Q: How does a binder grip helices crowded with lysine and arginine, with only scattered hydrophobic patches among the charges? That is the problem posed by the large ribosomal subunit protein eL19.

The target: MPVNLRSKKRLVARMYNVGMKRISFDSDHLDDVADAITRENIRSLLTANTIKIKPIVGTSKGRTRVKKIQKKKRGRGQGSKKGTKGARVGKKEVYVKKVRALRRRLKVVKDRKEITNKEFWELYKKIGGNTVRNIAHLRTLIEETQTSRKD

The starting minibinder: DAIEEIIDILFDRIFDLDDMIDDLEIALDEMEDDEDDEEEEEELRERIERLKAERNALMAIVDALLQ

Backbone model:
Amino acid sequence: MPVNLRSKKRLVARMYNVGMKRISFDSDHLDDVADAITRENIRSLLTANTIKIKPIVGTSKGRTRVKKIQKKKRGRGQGSKKGTKGARVGKKEVYVKKVRALRRRLKVVKDRKEITNKEFWELYKKIGGNTVRNIAHLRTLIEETQTSRKD
Amino acid sequence: DAIEEIIDILFDRIFDLDDMIDDLEIALDEMEDDEDDEEEEEELRERIERLKAERNALMAIVDALLQ
């Protein structure tokens, strides 16, 4: 039964902004690691030390290069020839941040029972289709939905 | 109601799947810049596709339940 731990290791590396070689999985609990799907599952495994983040081994140029790539998203100057147009990475990360904020707001509104499940689902699909620009736009759409529903 | 509880469970699952897909796609994008491990890159793509398939199936179920 193959366990694809490299993908899990990469996910953890992404969540905590560390190199994959710093991530260690407990060999006795590999099934738990393989079954972890949510952020909370992964966080629980970190708390239980099933997933460990090793301290930085301070001599490798490879790790420095990874950190430089991440800092290029912020416009750090001593760049290699990697493009000043990090648009691909920046655009996807910016998009994800926007969509997550919108989805979290919509879920709060649904949890307060200000909209119905059907209304939540329609708005959720609009957020995924990138038709909602920001929180203010979402609020307007929510208000329009509430006004249309009335009694 | 049992149907509304099921829909809420599906909403939560879809929400989590979207979060995981978003994280994995960002990770994949960063890996393409490095190109150190083509095999790991392909495995990550396969996992994203499986998550998208599950999420799409759940979306279809929610659509049917809300009809």

A: Every structure and outcome here is calculated, and none is measured. Each round alters the template, the best binder so far. Changes are always the binder's, and the partners they contact are the target's.

Q: Tell me what phenylalanine 11 to tyrosine, arginine 13 to leucine and aspartate 22 to glycine do to affinity.

A: They leave predicted affinity about unchanged. In a different pose, Tyr11 adds a hydrogen bond to the target's Asn117 backbone and Leu13 meets Ile53, but Gly22 forfeits a salt bridge to Arg103. The template stays.

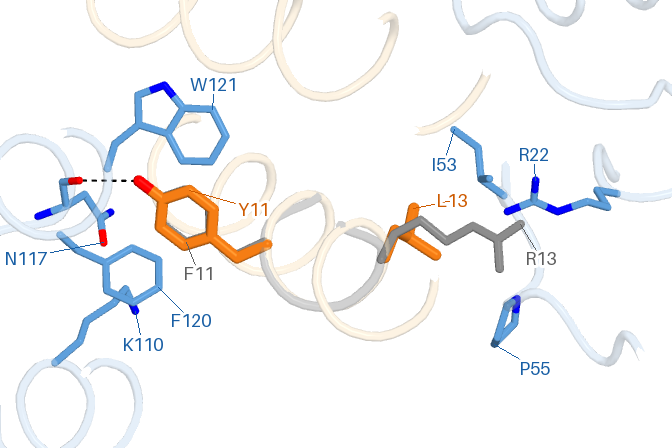
Phenylalanine 11 to tyrosine and arginine 13 to leucine, old side chains gray and new orange, with target residues including Ile53 and Asn117 in blue. Dashes in these pictures mark polar contacts in a single prediction; some don't hold up in repeat predictions, and the text doesn't count them.

Q: Predict which way aspartate 22 to glutamate, methionine 31 to leucine and glutamate 41 to methionine shift affinity.

A: Likely neither way, so none is kept. Glu22 pairs with the target's Arg100 as well as Arg103, while Leu31 only grazes Lys68 and Met41 finds no partner.

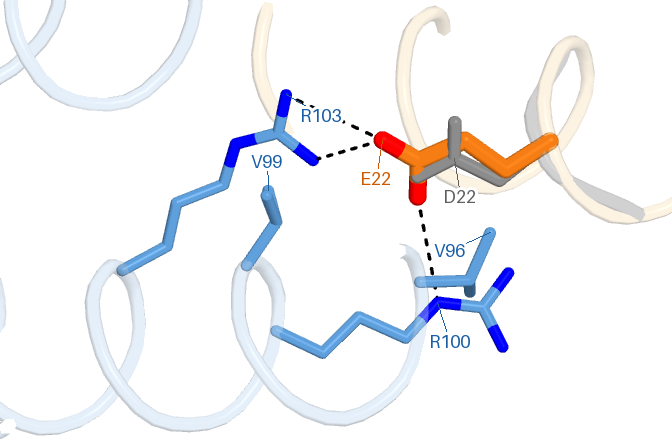
Aspartate 22 to glutamate, with target Val96, Arg100 and Arg103.

Q: How would binding shift with leucine 24 to isoleucine and alanine 27 to glutamine?

A: It would probably not shift. Neither position holds a lasting contact before or after, and the template stands.

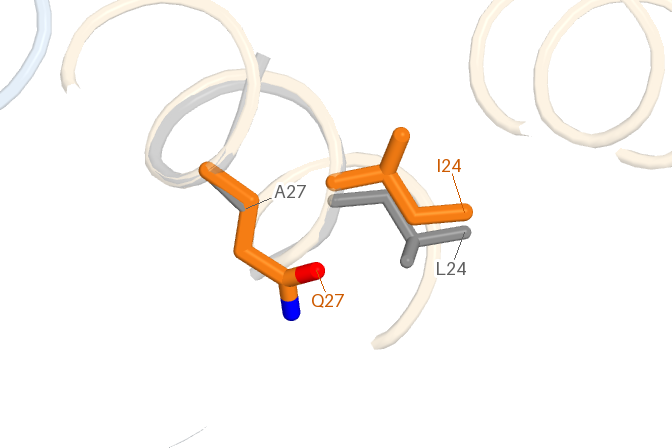
Leucine 24 to isoleucine and alanine 27 to glutamine, with no target residue nearby.

Q: What do aspartate 18 to histidine and alanine 27 to arginine do to affinity?

A: Little, by prediction, and both are dropped. In a different pose, His18 trades the salt bridge to target Arg103 for packing against Tyr124, keeping the hydrogen bond there. Arg27 remains unengaged.

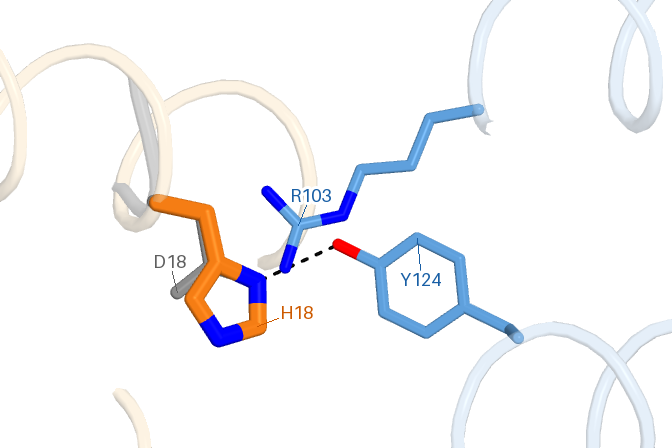
Aspartate 18 to histidine, with target Arg103 and Tyr124.

Q: Predict the direction for phenylalanine 11, methionine 20 and aspartate 22 each to tryptophan, plus aspartate 23 to glutamine.

A: Downward; affinity likely drops sharply, so the template stays. Trp11 keeps the same partners and Trp20 brushes Ile69, but positions 22 and 23 lose their salt bridges to target Arg103 and Arg100. Lost charge pairing or added bulk may be responsible.

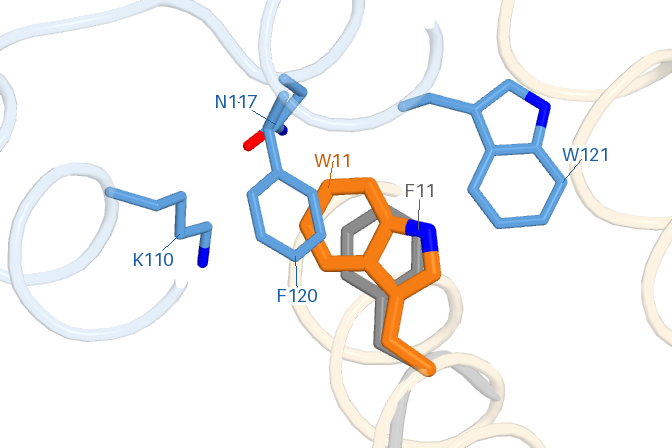
Phenylalanine 11 to tryptophan, with target Lys110, Asn117, Phe120 and Trp121.

Q: How would binding shift with aspartate 29 to leucine and aspartate 37 to tryptophan?

A: It would probably strengthen, and this becomes the template. Neither aspartate has a steady partner. In the new pose, Leu29 lies against the target's Arg88, Val89 and Lys92, and Trp37 against Pro55. Leucine plausibly suits valine and the hydrocarbon stems of basic side chains, though either change could contribute.

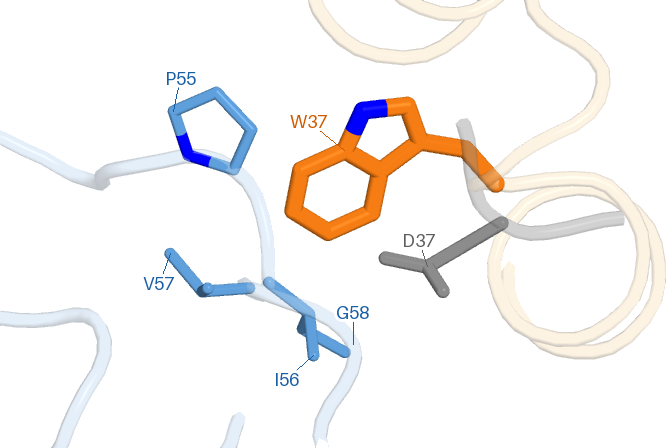
Aspartate 37 to tryptophan, with target Pro55, Ile56 and Val57.

Q: Tell me what glutamate 4 to alanine, aspartate 16 to glycine, aspartate 18 to proline and leucine 24 to tyrosine do.

A: They greatly lower predicted affinity and are discarded. Tyr24 reaches target Ile69, but Ala4 loses a hydrogen bond to Asn117, and Pro18 loses polar bonds to Arg103 and Tyr124. Proline and glycine may also destabilize the binder's first helix.

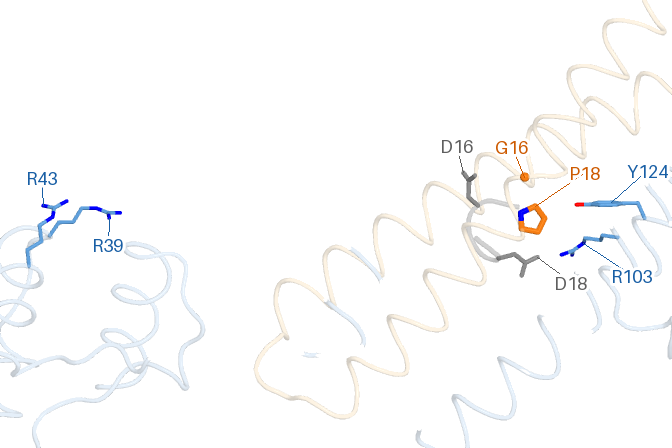
Aspartate 18 to proline and aspartate 16 to glycine, with target Arg39, Arg103 and Tyr124.

Q: Which way does affinity go with aspartates 16 and 22 to asparagine and arginine 47 to lysine?

A: Likely neither way, and the template holds. Asn22 still rests on target Val96 without the Arg103 salt bridge, while positions 16 and 47 let go of Arg39 and Asn17.

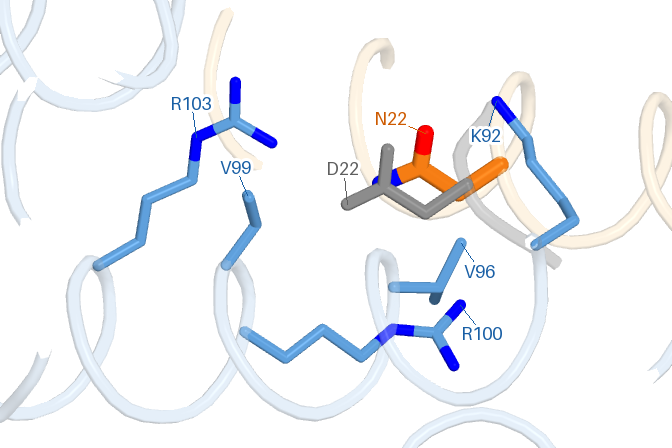
Aspartate 22 to asparagine, with target Val96, Arg100 and Arg103.

Q: How would binding respond to aspartate 8 and phenylalanine 15 each to leucine, aspartate 23 to asparagine and glutamate 32 to glutamine?

A: It would probably not shift, so nothing carries forward. Leu8 loses the salt bridge to target Lys110, those to Arg100 and Arg88 become hydrogen bonds, and Leu15 exchanges Arg104 for Lys107 and Tyr124.

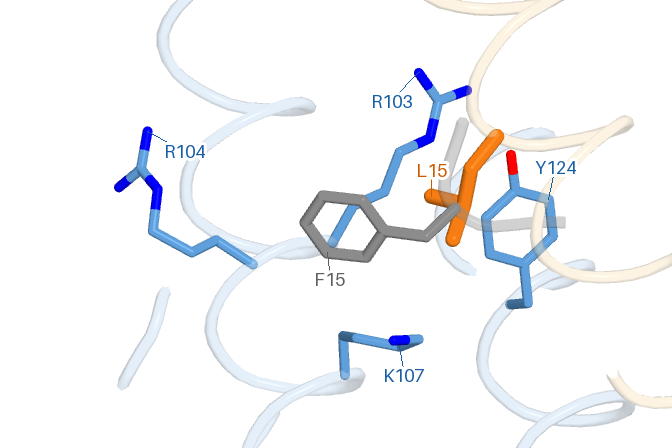
Phenylalanine 15 to leucine, with target Arg103, Arg104, Lys107 and Tyr124.

Q: What do aspartates 8 and 16 to glutamate, aspartate 18 to histidine and tryptophan 37 to aspartate do?

A: They leave modelled affinity about level, and the template stays. Position 8 moves from target Lys110 to Asn117, His18 again leans on Tyr124, and Asp37 releases Pro55. That contact may be dispensable, unless the other changes compensate.

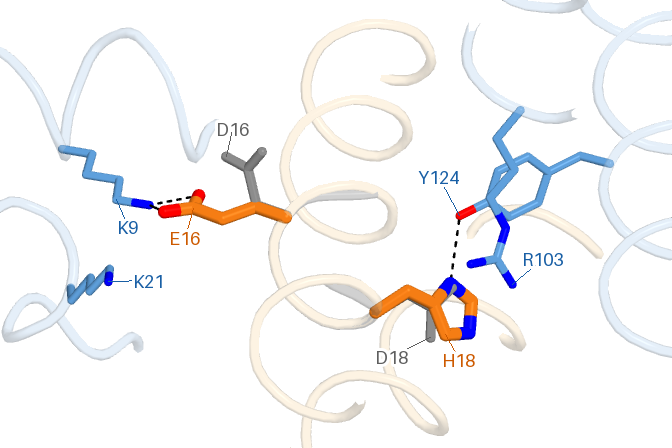
Aspartate 18 to histidine and aspartate 16 to glutamate, with target Lys9, Lys21, Arg103 and Tyr124.

Q: Predict the direction for phenylalanine 15 to methionine, aspartate 22 to glutamate and tryptophan 37 to phenylalanine.

A: Upward; affinity likely rises, and all three enter the template. Position 15 moves from the target's Arg103 and Arg104 to Lys107 and Tyr124, the longer Glu22 bridges both Arg100 and Arg103, and Phe37 leaves Pro55. Glu22 also appears in the level second round, so the combination may matter.

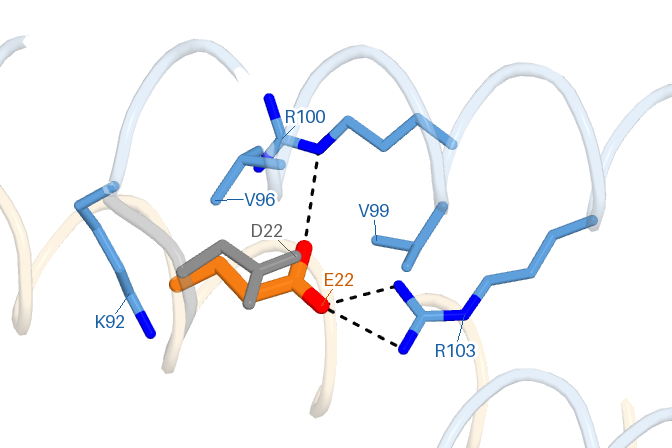
Aspartate 22 to glutamate, with target Val96, Arg100 and Arg103.

Q: How would binding shift with alanine 2 and glutamate 41 each to methionine, aspartate 8 to glutamate and aspartate 18 to histidine?

A: It would probably strengthen, giving a new template. Glu8 keeps the salt bridge to target Lys110 and adds a hydrogen bond to Asn117. His18 swaps its Arg103 salt bridge for Tyr124 packing, and neither methionine engages. Glu8 and His18 bring no net gain in round ten, so any benefit seems to depend on context.

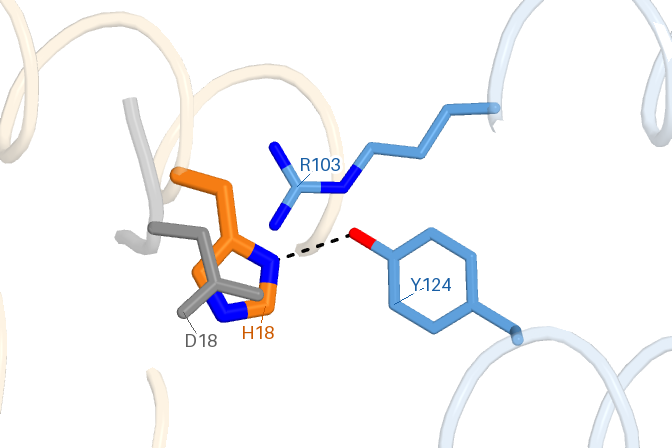
Aspartate 18 to histidine, with target Arg103 and Tyr124.

Q: Tell me what glutamate 4 to methionine, glutamate 22 to glutamine, glutamate 38 to threonine and leucine 66 to aspartate do.

A: They lower expected affinity steeply and are rejected. Met4 loses the hydrogen bond to target Asn117, Gln22 both arginine salt bridges, and Thr38 the bridge to Lys67. Asp66 leaves Trp121, whose ring presumably prefers leucine to a charge.

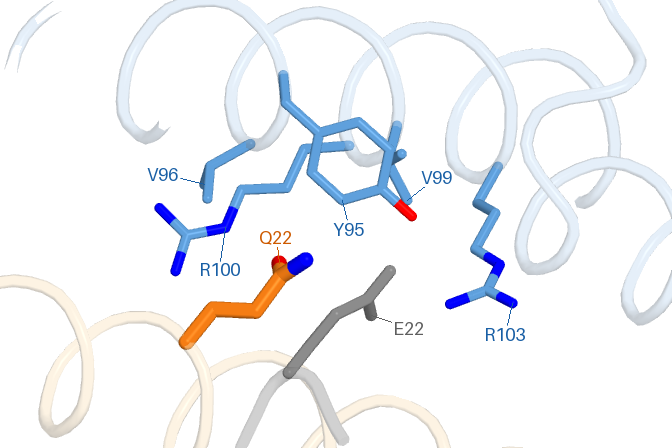
Glutamate 22 to glutamine, with target Val96, Arg100 and Arg103.

Q: Which way for glutamate 30 to lysine, aspartate 36 and glutamate 39 each to glycine, and leucine 44 to isoleucine?

A: Neither; affinity is likely unchanged, and the template remains. Lys30 replaces a like-charge encounter with target Glu93 with a salt bridge, and the others have no steady partners. The contacts don't explain why nothing is gained.

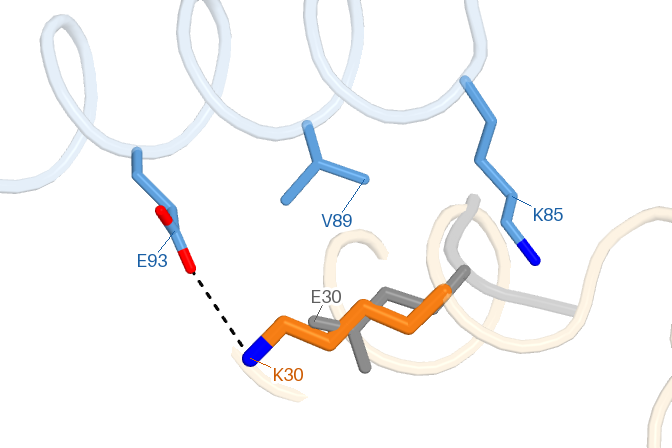
Glutamate 30 to lysine, with target Lys85, Val89 and Glu93.

Q: How would binding shift with methionine 15 to tyrosine, glutamate 32 to arginine and glutamate 43 to alanine?

A: It would probably hold steady, so none is adopted. Tyr15 loses target Tyr124, and Arg32 gives up salt bridges to Lys81 and Arg88. New packing elsewhere, against Arg65 and Ile69, may compensate.

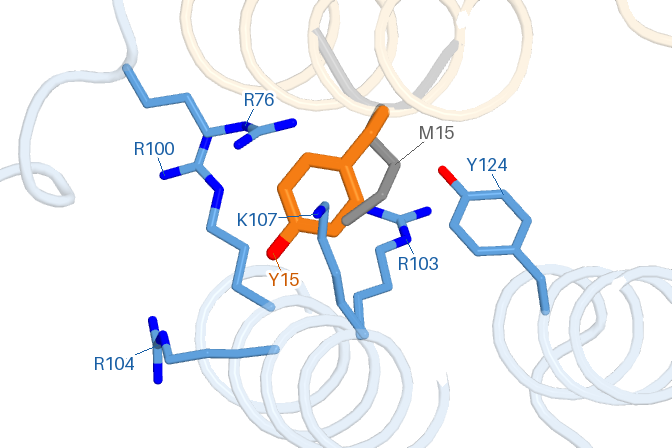
Methionine 15 to tyrosine, with target Arg103, Lys107 and Tyr124.

Q: What do glutamate 4 to aspartate, glutamate 35 to arginine and glutamate 39 to glutamine do?

A: They leave computed affinity much the same, and the template stands. Asp4 preserves the hydrogen bond to target Asn117, and the other two stay outside the interface.

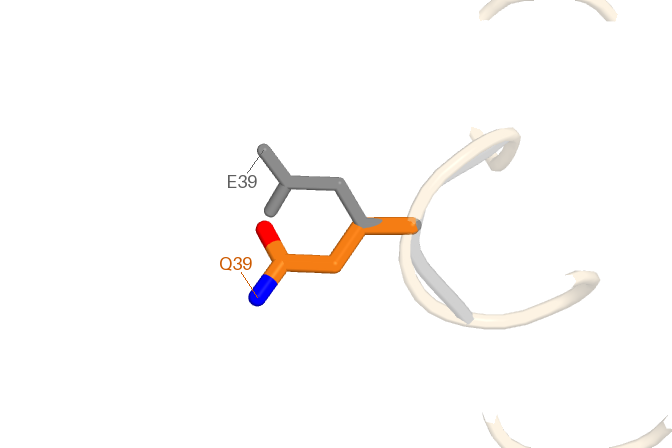
Glutamate 39 to glutamine, with no target residue nearby.

Q: Predict the direction for aspartate 1 to serine, glutamate 39 to glycine and glutamate 43 to arginine.

A: Likely neither direction. None of these positions steadily meets the target in either form, and the template is retained.

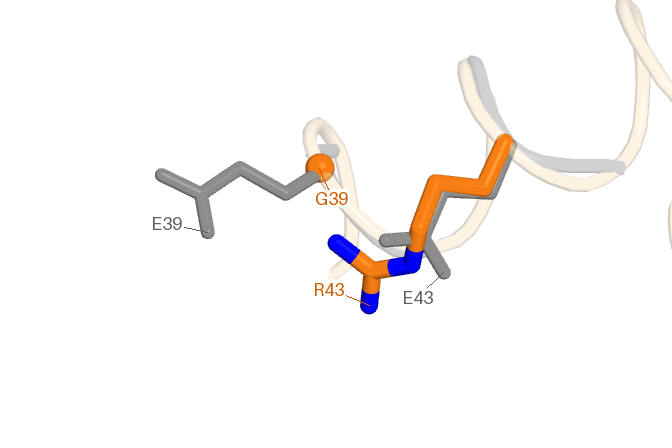
Glutamate 39 to glycine and glutamate 43 to arginine, with no target residue nearby.

Q: How would binding shift with isoleucine 14 and methionine 15 each to tryptophan, and glutamate 30 to valine?

A: It would likely weaken greatly, so the template stays. No reliable pose emerges, leaving the new contacts unknown. The binder's Ile14 and Met15 both lie against target Tyr124, where two tryptophans might not fit.

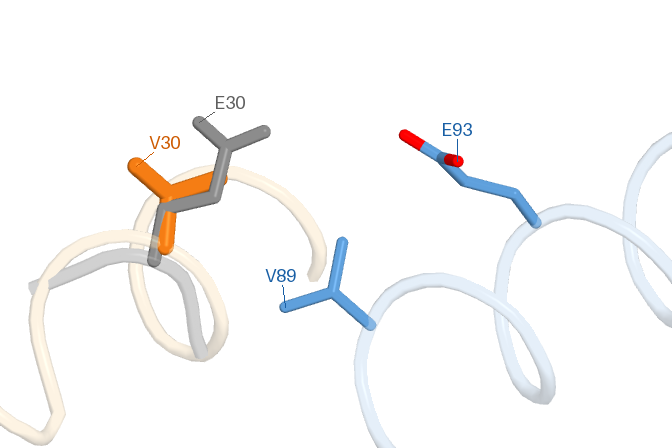
Glutamate 30 to valine, overlaid on the template's pose, with target Val89 and Glu93.

Q: Tell me what isoleucine 14 and glutamate 30 each to tryptophan, with glutamate 42 to tyrosine, do to affinity.

A: They lower it greatly, by prediction, and are dropped. Trp14 still meets target Trp121 and Tyr124, Trp30 keeps Lys85 and Val89, and Tyr42 is unengaged. But the pose shifts, parting Glu8 from Asn117 and Met15 from Arg103. Trp14 appears in consecutive large losses, which suggests crowding without isolating it.

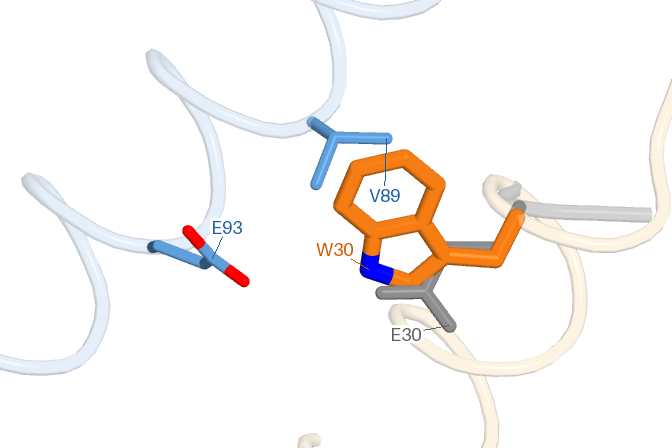
Glutamate 30 to tryptophan, with target Val89 and Glu93.

Q: Which design comes out best overall?

A: The template from round twelve, predicted to bind far better than the start. It carries Met2, Glu8, Met15, His18, Glu22, Leu29, Phe37 and Met41.

Its sequence: DMIEEIIEILFDRIMDLHDMIEDLEIALLEMEDDEDFEEEMEELRERIERLKAERNALMAIVDALLQ

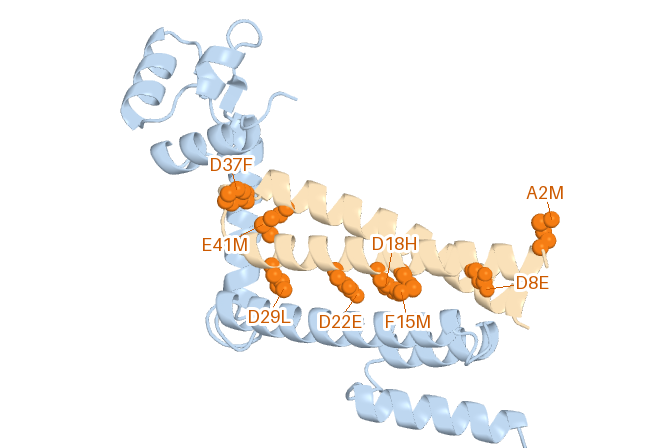
The final complex, target pale blue and binder pale orange, with side chains that differ from the start as orange spheres.

Q: What does this target want from a binder?

A: The predictions favor hydrophobic packing bordered by acids. The binder's Phe11, Ile14, Met59, Val62 and Leu66 surround target Trp121, while Met15 and His18 meet Tyr124. Further along the first helix, Ile26 covers Val96, and Leu29 covers Val89 and Lys92.

Acids at binder positions 8 and 12 pair with target Lys110 and Lys107, and those at 19, 22 and 23 with Arg100, with Glu22 also reaching Arg103. Others at 25, 32, 38 and 63 meet further lysines. Some salt bridges appear expendable, and changes confined to positions without contacts make little predicted difference.

The predictions disfavor combinations that put proline and glycine within the first helix, load it with tryptophans, or strip several acids while placing a charge at position 66. Those changes come in groups, so no single one takes the blame.